The target is cysteine dioxygenase from Streptomyces massasporeus.

Target sequence: MAPPQEHPGTVAEFVGLARSLAADRSQWEHLVRYDAAGRWYHRLRAGPGYEVWLLTWVPGQGSGLHNHGRSSGVLTVLAGTLTERTDVGRRVLRPGAQRVFAPGSVHQIDNDTLQPAVSLHVYHPALTPMPTHPAAHGEAHTQPGPVTA

Starting antibody Fv, numbered sequentially along each chain: VH: DVQLQESGPSLVKPSQTLSLTCSVTGDSITSDSWSWIRKFPGNRLEYMGYVDFEGDTYYNPSLKSRISITRDTSKNQYYLDLNSVTTEDTATYYCANDDHGYWGQGTLVTVSA VL: DIVLTQSPATLSVTPGNSVSLSCRASQSISLILHWYQQKSHESPRLLIKAADILESGIPSRFSGSGSGTDFTLSINSVETEDFGMYFCQQSFSYPYTFGGGTKLEIK

A model of the two together, with the target as the first chain:
């Protein structure tokens, strides 16, 4: 008899994982950093067929307009406020808000507020490797590295 | 457009409670965090605290035992109560939206015997 | 609490000249510093958010720069309506704090 599954394998399970991590601030809050040159990101977990990323957004930072290729995603706001923009409008995302996105969906995430924001992202399957790092040079880093949905 | 307007007494006696109302139009108070800020004579500004979109509060530790911020979502209003005031509490009091930097016009409250 | 120190306290300028106002934080606050203008008997008016982003409706002669602990507000070719008080404010951590202000006045 195979052992019980110990990791999420469905979108609903990924939503549950994200909600559980969000509710336990001891899992992520001490890791939070901010980067003036671009969004800060940290891979919190890598599991079979999925990754969990922690992102921060200084006011004025954003993802740029993008899609996620073949990955599905779960975005959860942990602190502060983010705005999602699509071709049909905008949506304000408060702490605790969750968004599930389909492969190929197109959107843009921005911090339009005066406070920093923190978000948790689950990707399934895992994204291609992130090419970016917090940069000291003056170029904007709006790449959708670990993208926000 | 979001607008904030303070209202309340302009004169309060020492040891009494200063009570102010902020009326918000153009947005629901359940959509943002809403704060009280005061400006003392001499232009020093002090952040007093907030009530957030869920009704949770933060109070500046300098005021913790004396301050209460509450809200009434049905009236789209939030309130400041500052207990046991002294002449040191004389200031212009502003309500503000923390997320976008909108402020009310301010109301001068004088604490005097 | 994060202390914001503004300098100079007063800045006298002839209209048409350019000025820079300084705000220094007691610890790094990344880009999370905002600039407000306040004229007599008015509420504060947001000018610059996140160190260098010009708020909608603010004239382009205003600009901001800096990160970490050192921040600057610049006014290119000061106009008569620019005289008044200028405050920096951080929203990096609670309690949010304000600088002591710089008064910009006619020379």
């Amino acid at each position: 008899m195979a052992p019980p599954q110990e990791h999420p394998g469905t979108v609903a399970e990924f939503v549950g994982l994200a909600r559980s991590l969000a509710a336990d601030r001891s899992q992520w809050e001490h890791l939070v950093r901010y980067d003036a040159a671009g969004r800060w990101y940290h891979r919190l977990r890598a599991g079979p067929g999925y990754e969990v990323w922690l992102l921060t957004w200084v006011p004025g930072q954003g993802s740029g307009l993008h899609n996620h290729g073949r990955s599905s995603g779960v975005l959860t706001v942990l602190a502060g406020t983010l705005t999602e923009r699509t071709d049909v409008g905008r949506r304000v995302l408060r702490p605790g808000a969750q968004r599930v996105f389909a492969p190929g969906s197109v959107h843009q995430i921005d911090n339009d507020t005066l406070q920093p924001a923190v978000s948790l992202h689950v990707y399934h399957p895992a994204l291609t490797p992130m090419p970016t790092h917090p940069a000291a040079h003056g170029e904007a880093h709006t790449q959708p590295g670990p993208v926000t949905a | 457009d979001v607008q904030l307007q303070e209202s309340g007494p302009s004169l309060v006696k020492p040891s009494q409670t200063l009570s102010l109302t902020c009326s918000v139009t153009g947005d629901s108070i359940t959509s943002d965090s809403w704060s009280w800020i005061r400006k003392f004579p001499g232009n020093r500004l002090e952040y007093m605290g907030y009530v957030d979109f869920e009704g949770d509060t933060y109070y500046n530790p300098s005021l913790k035992s004396r301050i209460s911020i509450t809200r009434d979502t049905s009236k789209n209003q939030y309130y400041l109560d500052l207990n046991s005031v002294t002449t040191e509490d004389t200031a212009t009091y502003y309500c503000a939206n923390d997320d976008h930097g909108y402020w009310g016009q301010g109301t001068l409250v004088t604490v005097s015997a | 609490d994060i202390v914001l120190t503004q300098s100079p306290a007063t800045l006298s300028v002839t209209p048409g000249n350019s000025v820079s106002l300084s705000c220094r934080a007691s610890q790094s606050i990344s880009l999370i510093l905002h600039w407000y203008q306040q004229k007599s008997h008015e509420s504060p008016r947001l000018l610059i958010k996140a160190a260098d982003i010009l708020e909608s409706g603010i004239p382009s002669r205003f600009s901001g720069s800096g990160s970490g602990t050192d921040f600057t507000l610049s006014i290119n070719s000061v106009e008569t309506e620019d005289f008044g008080m200028y405050f920096c404010q951080q929203s990096f951590s609670y309690p949010y704090t304000f600088g002591g202000g710089t008064k910009l006045e006619i020379k």

All structures and binding outcomes here come from computation, not from measurement.

Design 1 pairs H:S31->T in heavy-chain CDR-H1 with L:I32->S in light-chain CDR-L1. H:S31 makes a backbone hydrogen bond to the target's R94, and L:I32 rests against V58, P59 and P116 (unprefixed residues are the target's). How should this variant rank against the starting design, our first incumbent?

Prediction: Far below it. No reliable binding pose emerges. Serine probably cannot cover the hydrophobic patch as isoleucine does, but the mutations come together, so neither can be blamed alone.

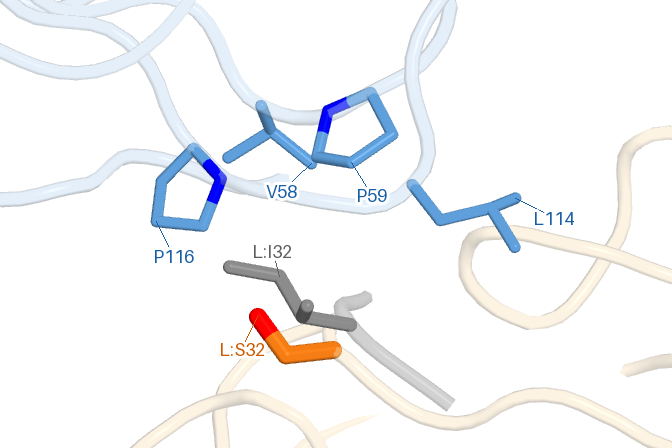
L:I32->S, overlaid on the earlier pose, with the old side chain gray, the new one orange, and target residues V58, P59, L114 and P116 blue. Throughout, dashed lines are the polar contacts of just the one model drawn; some don't hold up in repeat predictions, and the text doesn't count them.

Design 2 tries L:A50->M in CDR-L2, where the alanine sits against P59. Is the mutation harmful or helpful?

Prediction: Very harmful, apparently, and the incumbent stays. The antibody cannot be placed on the target with confidence. Methionine is nonpolar like alanine, so the likely problem is too little room beside the proline ring.

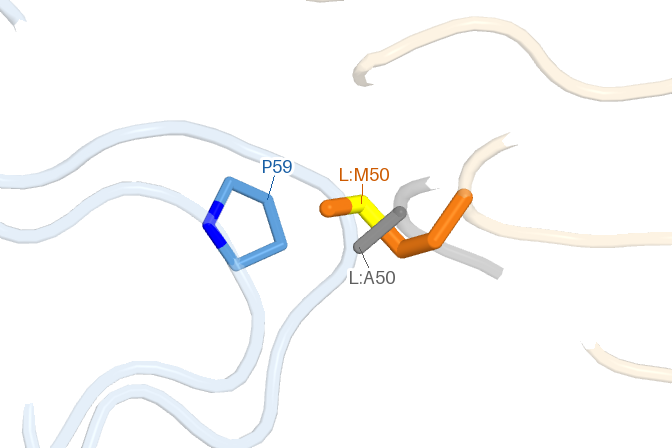
L:A50->M beside target P59.

Design 3 makes L:H34->M in CDR-L1. The histidine lies against L114 and hydrogen-bonds to its backbone. What is this expected to do to the strength of the complex?

Prediction: It weakens it greatly, leaving no trustworthy pose, and the mutation is dropped. Methionine could offer the leucine a greasy surface, but it is a poor hydrogen-bond partner, which suggests that the backbone here needs a polar neighbor.

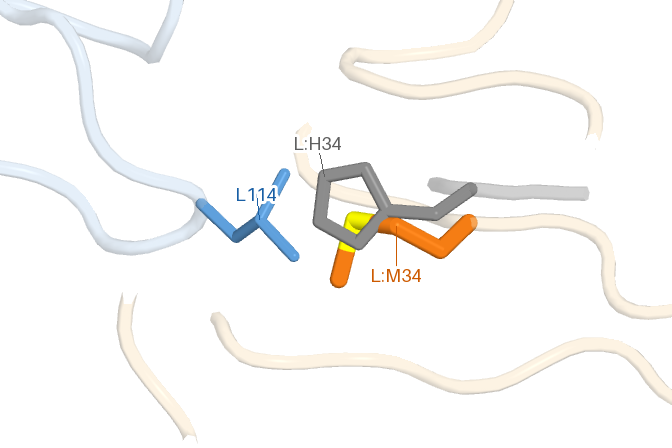
L:H34->M beside target L114.

Design 4 combines H:D99->N in CDR-H3 with L:Y96->H in CDR-L3. H:D99 contacts T113 and forms a backbone-to-backbone hydrogen bond with L114, while L:Y96 leans on Q115. Would you expect a weaker binder?

Prediction: Not weaker; stronger, in fact. This becomes the incumbent, with both mutations carried forward. The old contacts persist, and Q115 gains hydrogen bonds from H:N99, L:H96 and the unchanged L:Y94. A glutamine amide can both donate and accept such bonds, so neutral polar partners plausibly suit it, though this design cannot divide the credit between the mutations.

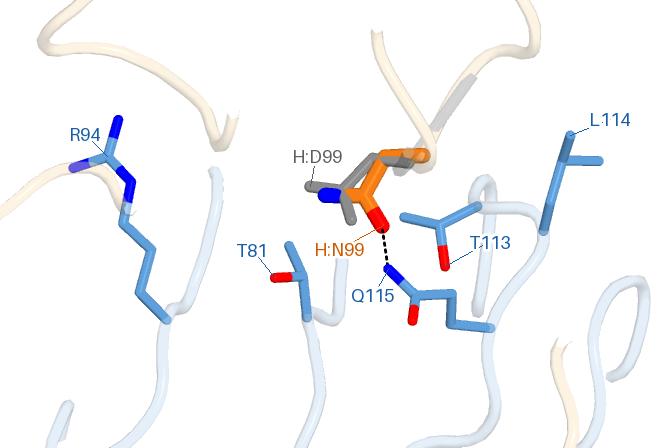
H:D99->N with target T81, R94, T113, L114 and Q115.

Design 5 introduces L:S91->L in CDR-L3, where the serine hydrogen-bonds to the backbone of L114. Does it represent an improvement in modelled binding?

Prediction: No, a large regression, so the serine stays. No dependable pose is found. Leucine removes the hydroxyl and adds bulk, and either could disturb the close fit around the target's backbone.

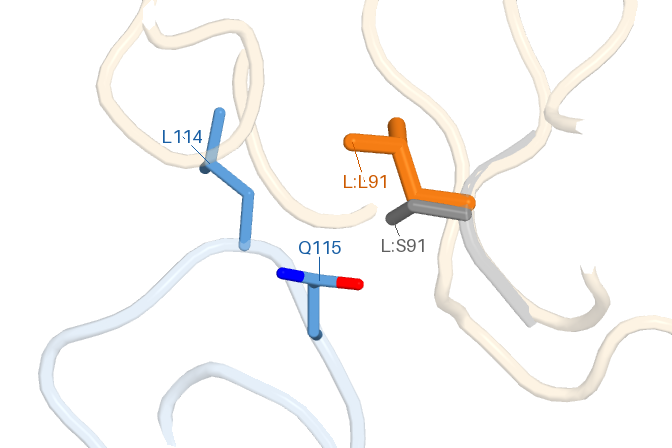
L:S91->L, superimposed on the earlier pose, with target L114 and Q115.

Design 6 tests H:E54->D in CDR-H2, at a glutamate with no consistent target contact. What does it do to computed binding?

Prediction: Nothing notable; binding holds steady and the incumbent remains. Aspartate makes no lasting contact either. Shortening a side chain away from the target while keeping its charge probably changes little at the interface.

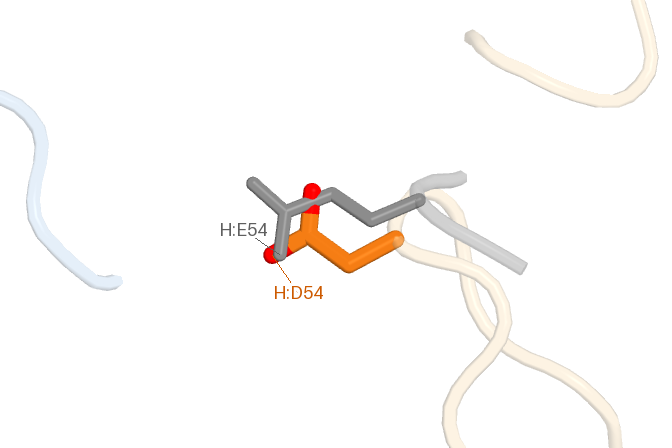
H:E54->D, with no target residue near enough to draw.

Design 7 places L:S30->K in CDR-L1. The serine only grazes Y34, D35, A36 and V58. How should the variant rank against the incumbent?

Prediction: Far below it, and it is discarded. Lysine merely brushes Y34 and forms no salt bridge with D35. A long, charged side chain may suit this largely nonpolar patch poorly, although such faint contacts do not explain so large a loss.

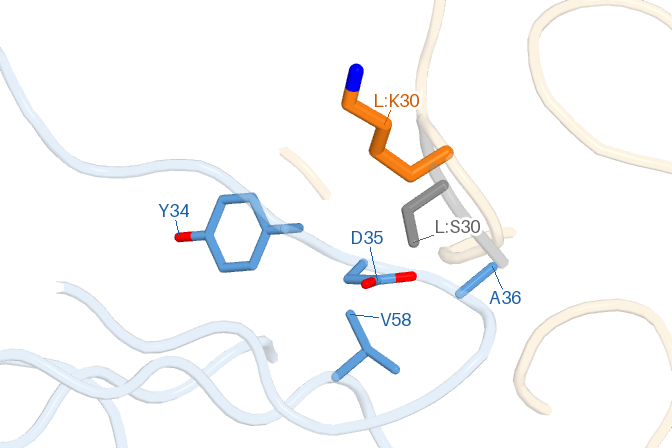
L:S30->K with target Y34, D35, A36 and V58.

Design 8 makes H:T30->D in CDR-H1, where the threonine is just within reach of R94. Is that harmful or helpful?

Prediction: Neither, apparently, and the threonine is retained. Aspartate might in principle pair with the arginine, but it finds no stable contact. The position seems too peripheral for the added charge to matter.

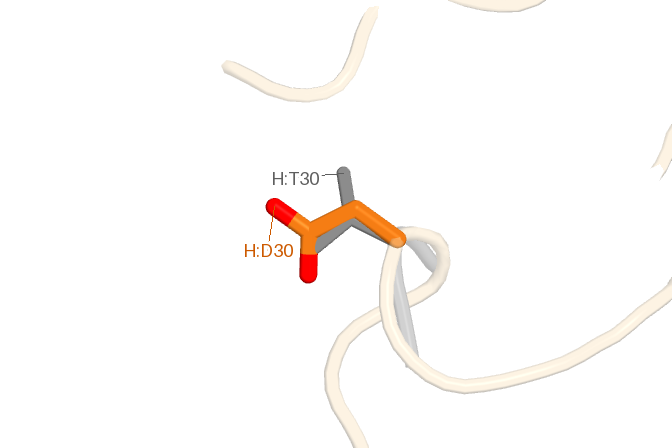
H:T30->D, with no target residue close enough to show.

Design 9 tries H:G101->K in CDR-H3, at a glycine in glancing contact with L114. What should happen to the modelled strength of the complex?

Prediction: It falls sharply, and the incumbent holds. The variant has no convincing pose. Lysine may crowd the space around L114, or the loop may need a backbone shape that glycine adopts more easily.

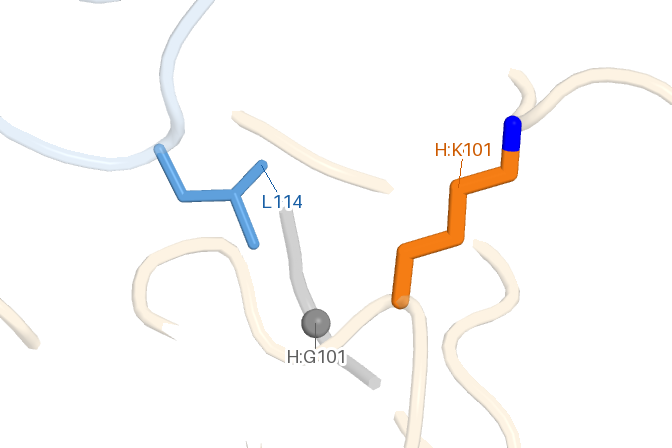
H:G101->K, laid over the earlier pose, with target L114.

Design 10 makes L:H96->I in CDR-L3. The histidine both presses against Q115 and hydrogen-bonds to it. Is the result likely to be a weaker binder?

Prediction: Not weaker, just about equivalent, so the histidine stays. Isoleucine scarcely reaches Q115, and the hydrogen bond from H:N99 to Q115 also disappears. The contacts do not explain the tie, but it suggests that these bonds are dispensable and may not account for the gain in design 4.

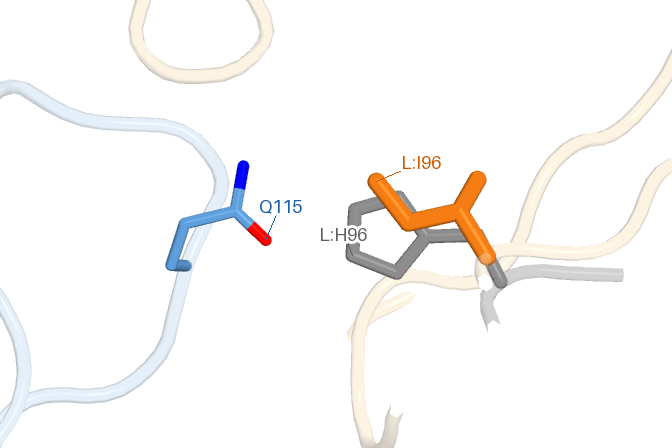
L:H96->I beside target Q115.

Design 11 introduces L:L31->T in CDR-L1, where the leucine rests on A36 and V58. Does this improve computed binding?

Prediction: Yes, an improvement, and it becomes the incumbent. Threonine keeps the contact with A36 but gives up the one with V58. Lost contact does not itself explain a gain; perhaps the shorter, branched side chain lets the loop settle more comfortably.

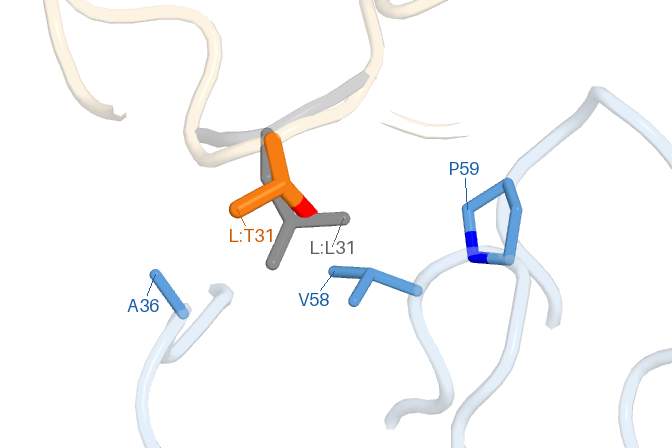
L:L31->T with target A36, V58 and P59.

Design 12 tests L:S30->I, again replacing the CDR-L1 serine that skims Y34, D35, A36 and V58. What is it expected to do to binding?

Prediction: It strengthens binding, and the mutation joins the incumbent. Isoleucine nestles against Y34 and A36. A compact hydrophobic side chain probably covers the ring and methyl group better than either the small serine or the charged lysine.

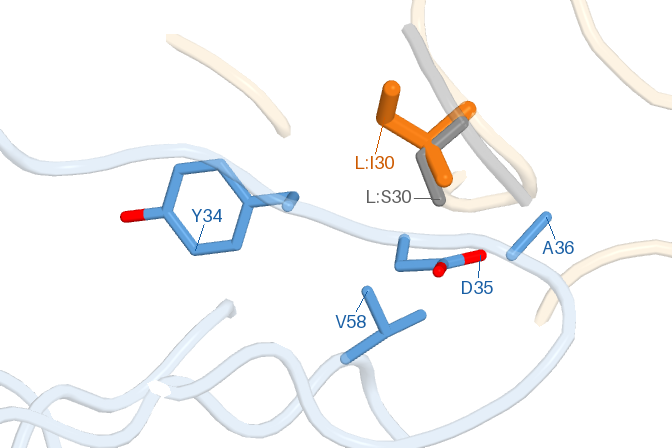
L:S30->I with target Y34, D35, A36 and V58.

Design 13 makes L:F92->Y in CDR-L3, where the phenylalanine lies against Y34. Where should it rank relative to the incumbent?

Prediction: About level, so the phenylalanine is kept. Tyrosine preserves the contact with Y34. The aromatic ring appears to do the work, with the extra hydroxyl adding no evident interaction.

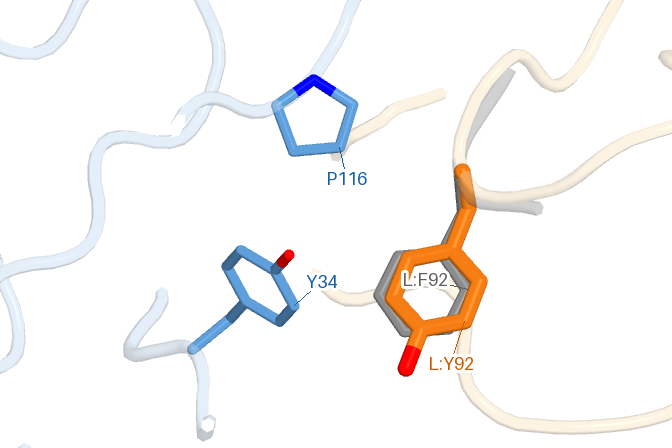
L:F92->Y with target Y34 and P116.

Design 14 pairs H:N99->L in CDR-H3 with L:T31->S in CDR-L1. H:N99 contacts T113 and hydrogen-bonds to Q115 and, backbone to backbone, to L114; L:T31 sits against A36. Is the pair harmful or helpful?

Prediction: Harmful, apparently, and neither mutation is kept. H:L99 retains the backbone bond but loses T113 and rests on Q115 without bonding to it. L:H96 also loses its hydrogen bond to Q115, and L:S31 only grazes A36 and V58. Since design 10 tolerates losing those bonds, poorer packing at T113 or A36 may matter more, but the two mutations cannot be separated.

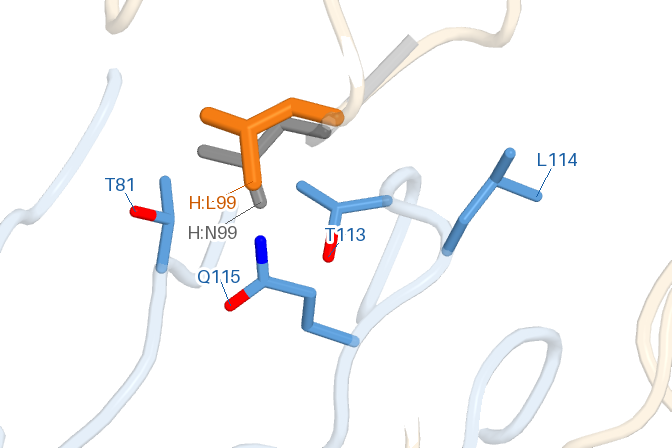
H:N99->L with target T81, T113, L114 and Q115.

The best overall is design 12, carrying H:D99->N, L:S30->I, L:L31->T and L:Y96->H. It has a confidently modelled interface and is predicted to bind far better than the starting antibody.

Final sequence: VH: DVQLQESGPSLVKPSQTLSLTCSVTGDSITSDSWSWIRKFPGNRLEYMGYVDFEGDTYYNPSLKSRISITRDTSKNQYYLDLNSVTTEDTATYYCANDNHGYWGQGTLVTVSA VL: DIVLTQSPATLSVTPGNSVSLSCRASQSIITILHWYQQKSHESPRLLIKAADILESGIPSRFSGSGSGTDFTLSINSVETEDFGMYFCQQSFSYPHTFGGGTKLEIK

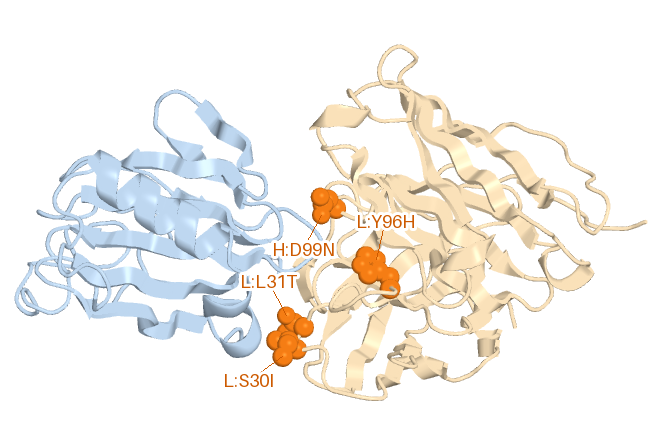
The whole final complex, with the target pale blue, the binder pale orange, and side chains that differ from the start as orange spheres.

What does this target want from a binder? The predictions favor a close fit around its T113 to P116 loop. L:H34 and L:S91 supply polar side chains to the L114 backbone, H:N99 bonds to it through its own backbone, and framework residues L:L46 and L:K49 flank the leucine. Neutral polar groups at H:N99, L:Y94 and L:H96 surround Q115, though isoleucine serves about as well at L:96.

On the neighboring loops, the predictions favor compact, branched side chains: L:I30 against Y34 and A36, L:T31 against A36, and L:I32 over V58, P59 and P116. Either phenylalanine or tyrosine suits L:92. H:S31 and H:F53 hold the edge at R94 and P95, while the nearby mutations at H:30 and H:54 make little difference.

The modelled outcomes argue against adding bulk at L:A50 or H:G101, putting lysine at L:30, or swapping the polar side chains at L:H34 and L:S91 for hydrophobic ones.